Side-chain swaps in a minibinder against a putative restriction endonuclease domain

A tryptophan on a target helix is the landmark of this site, with side chains from both a strand and a helix of the starting binder resting against it. The target is a putative restriction endonuclease domain-containing protein from Bacteroidota, and the binder has 93 residues. All structures and effects on binding described here are computed, not measured in a laboratory.

Target sequence: MSTSSTVEETKSKKTSVKPRRVSKERFLREYTNREDGYKYEWNDGVIEKYEGMNQEQSKFYYLLLGLFLNTAAAKIGGMLIAETDMGTSTEQIRRPDIAYYTKEQLPMMWSGQNQVAPWVVEVISINDYANKINKKLDEYFLAGVQVVWHIYSESKQVHVFTSPEQVTICRGKRVCSAAPALGDLEISAEELFA

Starting binder sequence: MEIIFPSRFKEGGKESVLRIRVMAPEEFIKSLDAEQKEVLARQVEEIKEFVKRQPDVKLPKLDDEIRGPKGSSEEHKRLIVEALEEMLEEIRR

Backbone model:
């Protein structure tokens, strides 16, 4: 007997919005250069919209830039850049809050070639979902990022990842290090949040 | 002072992803020692020379400030270069 049993369905059918896929070319042409206060990422054809850089993210950026300017990498021409688009795979383009690029990478970036930053910093907001944060973390390491910082300003913690499975939770006097990307950049959590 | 560069394409028809945000507010610059300022100035100078070499530049933020879509790429480039030069003067003050 091959009849399927009928289960009583009391829920109304959800209105299904099937977002049309946007090609990478269209995303790059139409979304990456918007100045409407938002930032846009591209994930397997789907446009993801986030709040743009705010004052808190800016404060972390120039605090880290001050530390970066003392590093050997900065002195030879590496740069710490805010909100530069970064392809993490053929199907994902991300815009990390802060990223370090080597002197050797910059000419390739200037010529339009995608580069993967050795160090990525993300300021995690109360509205970010853990599952999305974790999936993006996996993307970064698969793409070749060497160290990722997640900054949690409300709890005054920095989570320093050197792989998806190795994290140092930094708070208080515990030192946040940008190794292995930058062996001479570190700051204690209490100094970062001072 | 914050300067936002739009994304640009490098190869014909291909879309490239490049956005540079140059941020050097006065309070940040005042916090730097002389060596940090020299390193920062070299970075801003490199960015300025990169901008000068571009054949086409999109300026959404500066275009809004200038009022109107009619500015030429060369006019927008000039304004970016002037803003970067102003930033360099602040760093070297």
């Amino acid at each position: 007997m091959s009849t399927s049993s009928t289960v009583e369905e009391t829920k109304s059918k959800k209105t299904s919005v099937k977002p049309r896929r946007v090609s990478k070319e269209r995303f790059l042409r139409e979304y990456t250069n918007r100045e409407d206060g938002y930032k846009y990422e591209w994930n397997d054809g789907v446009i993801e919209k986030y709040e743009g850089m705010n004052q808190e993210q800016s404060k972390f950026y120039y605090l880290l830039l001050g530390l970066f300017l003392n590093t050997a990498a900065a002195k030879i021409g590496g740069m710490l850049i805010a909100e530069t688009d970064m392809g993490t795979s053929t199907e994902q383009i991300r815009r990390p809050d802060i990223a370090y690029y080597t002197k050797e990478q910059l000419p390739m970036m200037w010529s339009g070639q995608n580069q993967v930053a050795p160090w990525v910093v993300e300021v995690i907001s109360i509205n970010d979902y853990a599952n999305k944060i974790n999936k993006k973390l996996d993307e970064y390491f698969l793409a070749g990022v060497q160290v990722v910082w997640h900054i949690y300003s409300e709890s005054k913690q920095v989570h320093v990842f050197t792989s998806p499975e190795q994290v140092t939770i930094c708070r208080g006097k515990r030192v946040c290090s940008a190794a292995p990307a930058l062996g001479d950049l570190e700051i204690s959590a209490e100094e970062l949040f001072a | 002072m914050e300067i936002i560069f739009p994304s640009r394409f490098k190869e014909g028809g291909k879309e490239s992803v490049l956005r540079i945000r140059v941020m050097a507010p006065e309070e940040f610059i005042k916090s730097l020692d002389a060596e940090q300022k020299e390193v920062l100035a070299r970075q801003v100078e490199e960015i300025k020379e990169f901008v000068k070499r571009q054949p086409d530049v999109k300026l959404p933020k500066l275009d809004d400030e200038i009022r109107g879509p009619k500015g030429s790429s060369e006019e927008h480039k000039r304004l970016i270069v002037e803003a970067l030069e102003e930033m360099l003067e602040e760093i070297r003050r």

Each round makes one swap in the working design, the best version so far, and a swap is carried forward only if it improves on it.

Can I order Ile4Val without worrying about losing binding? Yes, predicted binding holds steady, and the working design stays as it is. Ile4, on the binder's first strand, only grazes target Glu35, and the shorter valine makes no lasting contact. There seems little here to lose.

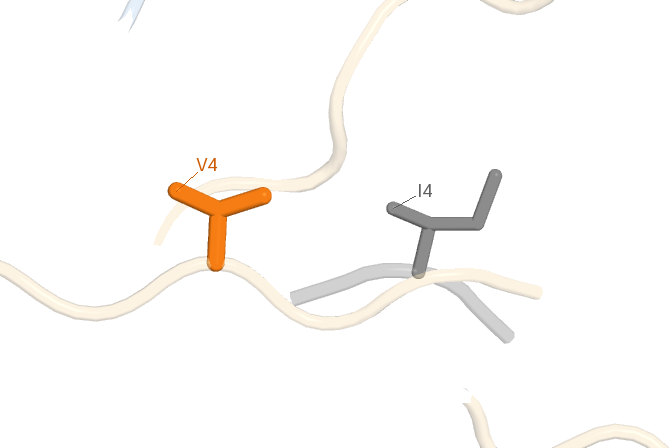
Ile4Val, with no target residue near enough to draw; close-ups show the old side chain in gray, the new in orange and target residues in blue. Dashes in these pictures mark polar contacts in a single prediction; the description keeps to bonds found in a majority of the models.

Does Ile66Leu undermine what the working design does well? No, it keeps pace in the prediction and is set aside. Neither isomer makes steady contact with the target from this spot on the binder's fifth strand.

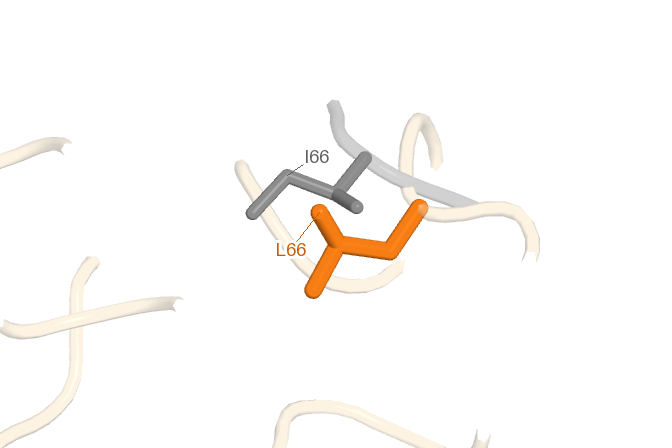
Ile66Leu, with no target residue close enough to show.

Is the Lys10Thr variant predicted to bind more strongly? No, it appears comparable and is not kept. Lys10, on the first strand, lies against target Gly112, which threonine only brushes. That contact and the positive charge both seem dispensable.

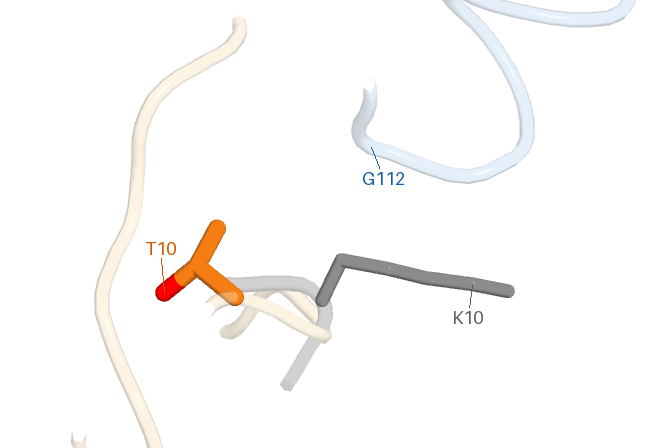
Lys10Thr beside target Gly112.

Can I order Met23Phe without risking binding? Yes, binding is expected to hold, though the working design keeps methionine. On the second strand, Met23 nestles against target Met53 and Tyr61. Phenylalanine instead meets target Tyr62, with a backbone hydrogen bond as well, while binder Arg21 loses its salt bridge to target Glu83. Gains and losses may cancel.

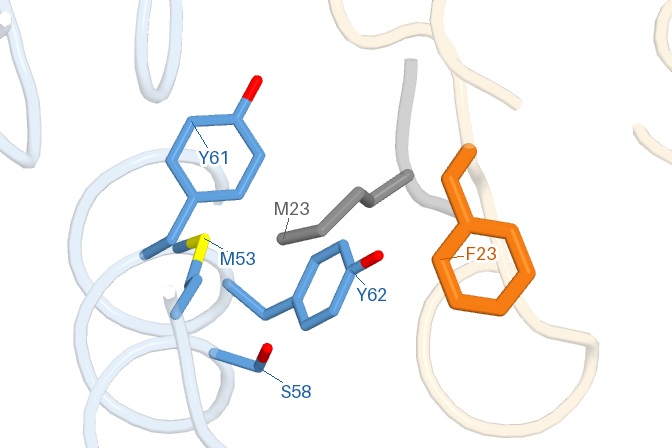
Met23Phe with target Met53, Ser58, Tyr61 and Tyr62.

Does Glu11Lys undercut the working design? No, it builds on it, with stronger predicted binding, and Lys11 is carried forward. On the first strand, glutamate has no steady target contact, and lysine merely skims target Ser111, which hardly explains the gain.

Elsewhere, binder Arg21 gains a salt bridge to target Glu35, and binder Arg19 trades a backbone hydrogen-bond partner, target Arg34, for target Glu83 and settles against target Arg95. Binder Arg8 loses its hydrogen bond to the backbone of target Trp110. The charge reversal may act indirectly, by shifting how these strands sit.

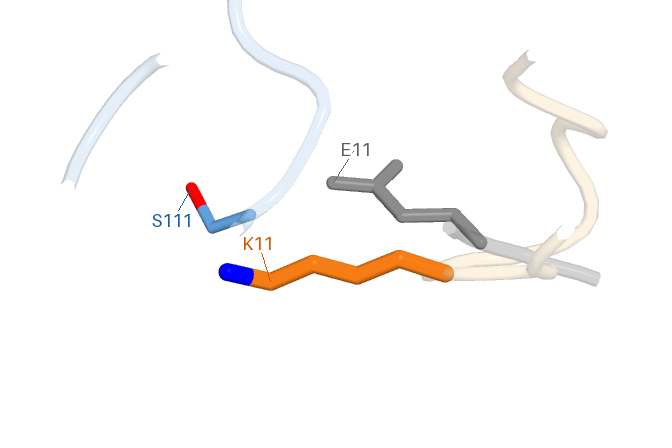
Glu11Lys near target Ser111.

Is Glu46Leu predicted to bind more tightly? No, it looks much the same, so Glu46 stays. From the second helix, glutamate lies against target Met79 and hydrogen-bonds to target Trp110. Leucine packs against both, plausibly making up for the lost bond with nonpolar contact.

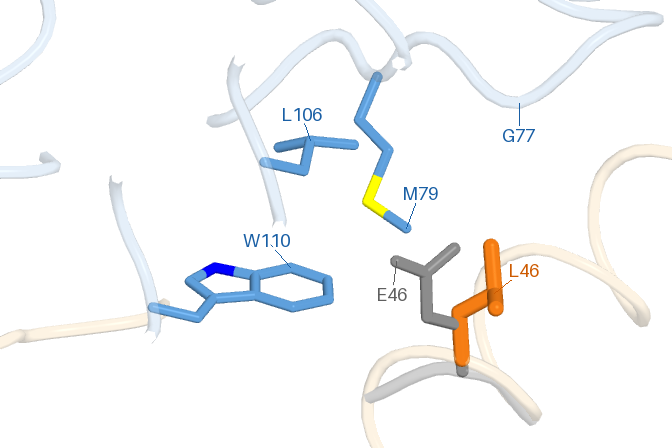
Glu46Leu among target Gly77, Met79, Leu106 and Trp110.

Can I order Gln36Val without worrying about losing binding? No, predicted binding drops, and Gln36 remains. This glutamine on the second helix hydrogen-bonds to target Asn70 and the backbone of target Gly66, while resting against target Leu69 and Asn70.

Valine keeps only the Leu69 contact, and binder Leu32 loses its own hold on that residue. A short, branched side chain with no amide cannot form those hydrogen bonds, which probably accounts for the drop.

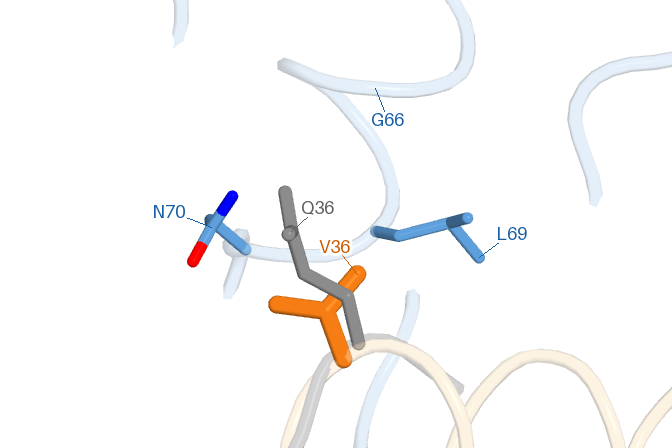
Gln36Val facing target Gly66, Leu69 and Asn70.

Does Phe50Tyr undermine the working design? No, modelled binding stays level, and the swap is left out. Either ring on the second helix leans on target Trp110, and the added hydroxyl finds no partner on the target.

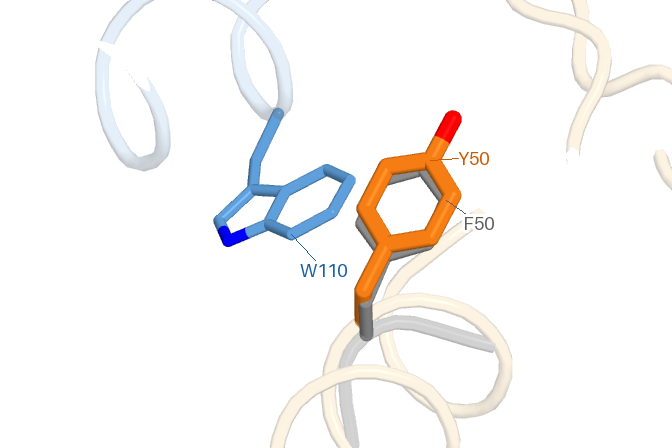
Phe50Tyr against target Trp110.

Is the Ile4His variant predicted to bind more strongly? No, it appears comparable and is not adopted. In the working design, Ile4 now packs against target Glu35. Histidine instead touches and hydrogen-bonds to target Asn33, but binder Arg19 and Arg21 lose their salt bridges to target Glu35. As with valine, this strand position seems tolerant.

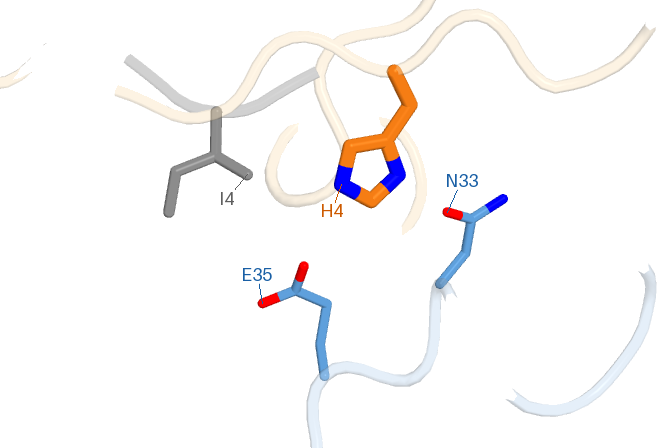
Ile4His with target Asn33 and Glu35.

Can I order Leu18Phe without giving up binding? Yes, the prediction is about even, so Leu18 stays. Both side chains reach from the second strand to target Met109 and Trp110. Leucine apparently supplies enough nonpolar surface already.

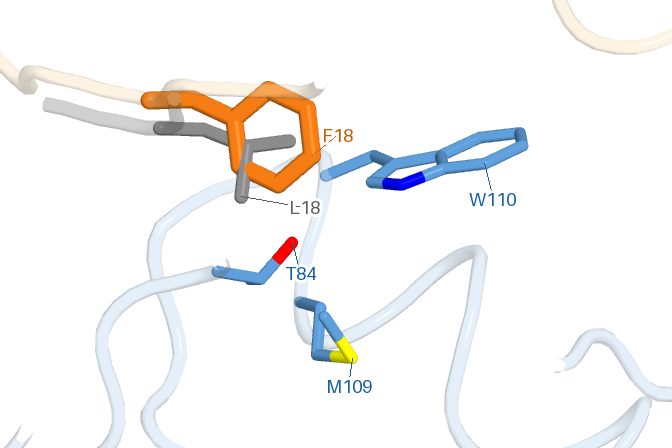
Leu18Phe near target Thr84, Met109 and Trp110.

Does Asp63Ser weaken the working design? No, it is predicted to keep pace and is not retained. Asp63, in a binder loop, grazes target Glu35 and Asp36, while serine has no steady contact. Removing a negative charge near two acids might seem helpful, but they may be too loosely engaged for it to matter.

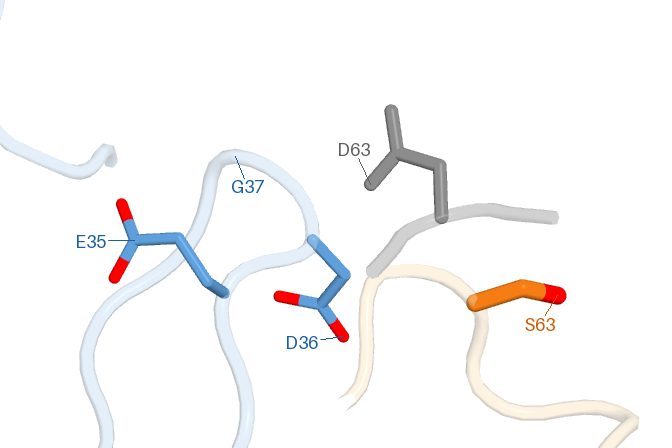
Asp63Ser beside target Glu35, Asp36 and Gly37.

Is Asp63Asn predicted to bind more strongly? No, it too appears comparable, and Asp63 remains. Asparagine drops the charge while keeping a similar shape, and the loop gains a backbone-to-backbone hydrogen bond with target Glu35. Neither neutral replacement suggests that the charge is a real burden.

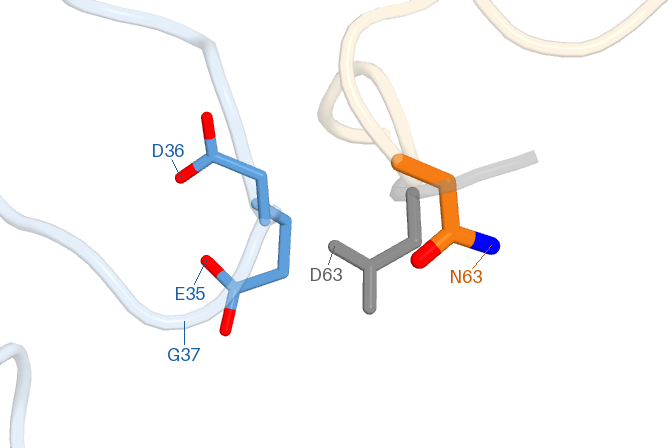
Asp63Asn beside target Glu35, Asp36 and Gly37.

Can I order Lys61Tyr without losing binding? Yes, computed binding holds steady, with no change to the working design. On the fourth strand, both residues touch target Asn33 and pair their backbone with target Asn33 and Glu35. Tyrosine also reaches target Arg34, but the shared backbone pairing may matter more than the side chain.

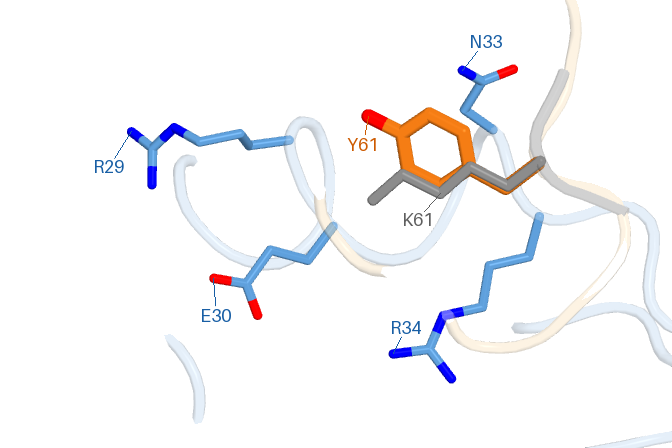
Lys61Tyr with target Arg29, Glu30, Asn33 and Arg34.

Does the binder swap Glu35Gly undermine the working design? No, predicted binding is about the same, and the glutamate stays. Glycine on the second helix gives up a salt bridge to target Lys75, and binder Gln36 loses its hydrogen bond to target Asn70. Neither bond appears essential.

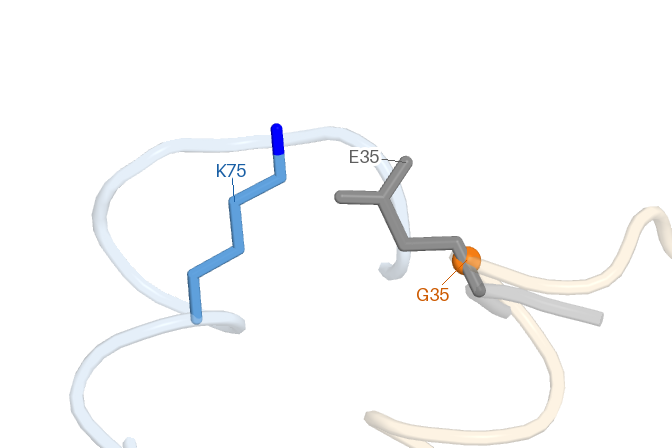
Binder Glu35Gly opposite target Lys75.

Is the Pro25Ser variant predicted to bind more strongly? Yes, it appears to, and Ser25 joins the working design. Proline, in the loop after the second strand, rests against target Tyr62. Serine keeps that contact and adds a hydrogen bond from its backbone, plausibly because it has the backbone NH that proline lacks.

Other gains may contribute: binder Arg8 and Ser16 hydrogen-bond to the backbones of target Leu28 and Gly112, respectively, and binder Arg19 forms a salt bridge with target Glu83.

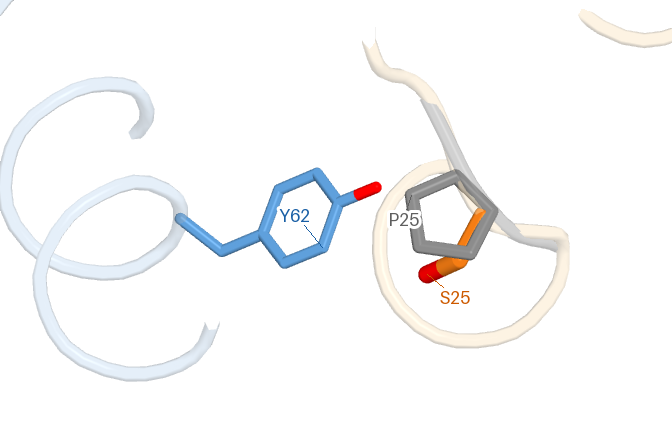
Pro25Ser against target Tyr62.

Can I order Pro60Phe without worrying about losing binding? Yes, predicted binding improves, and Phe60 is carried forward. On the fourth strand, proline touches target Glu35, whereas phenylalanine covers both target Asn33 and Glu35. Binder Ile66 now meets target Glu35 too. The broader packing seems to outweigh losses elsewhere, including the salt bridges from binder Arg19 to target Glu83 and from binder Arg21 to target Glu35.

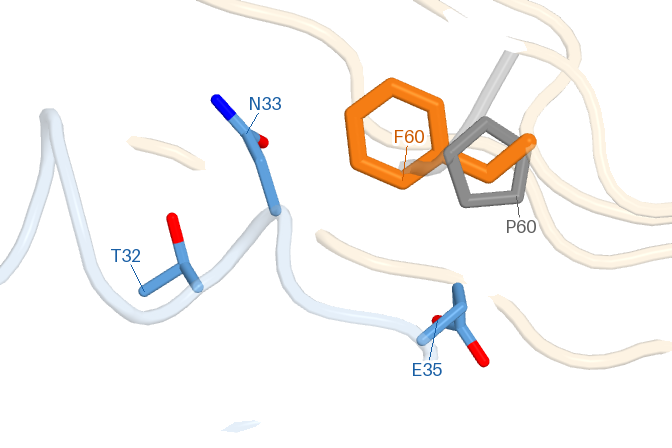
Pro60Phe with target Thr32, Asn33 and Glu35.

The best design overall combines Glu11Lys, Pro25Ser and Pro60Phe. It is predicted to bind far better than the starting design, and its modelled interface is a confident one.

Final binder sequence: MEIIFPSRFKKGGKESVLRIRVMASEEFIKSLDAEQKEVLARQVEEIKEFVKRQPDVKLFKLDDEIRGPKGSSEEHKRLIVEALEEMLEEIRR

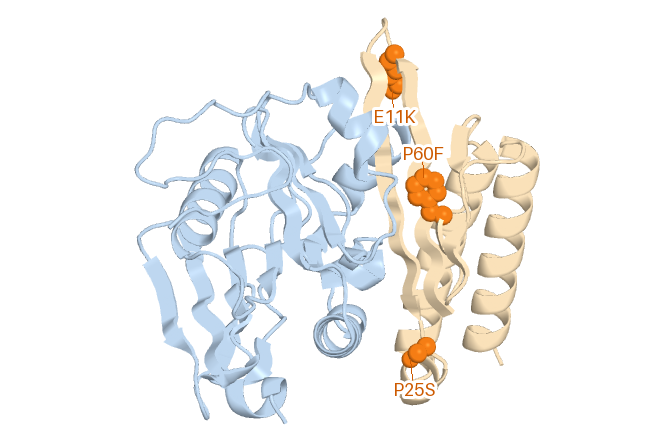
The whole final complex, with the target in pale blue, the binder in pale orange and the side chains that differ from the start as orange spheres.

The predictions favor a binder that covers the target's nonpolar patches. Binder Phe9, Leu18, Ile20 and Phe50 gather around target Trp110, and Ile47 meets target Met79. Binder Met23 and Phe28 flank target Tyr62, while Leu32, Val39 and Leu40 cover target Leu69. Binder Arg19 and Arg21 supply positive partners for target Glu35 and Glu83. Most of these positions go untested, so their roles are read from the modelled structure.

Among the tested binder positions, the predictions favor a long, hydrogen-bonding glutamine at 36, serine with its free backbone NH at 25, a broad aromatic ring at 60 and lysine over glutamate at 11. They argue against a short nonpolar side chain at 36 and against proline at 25 or 60. Aromatic replacements at 18, 23, 50 and 61, or removing the charge at 63, bring no clear predicted benefit.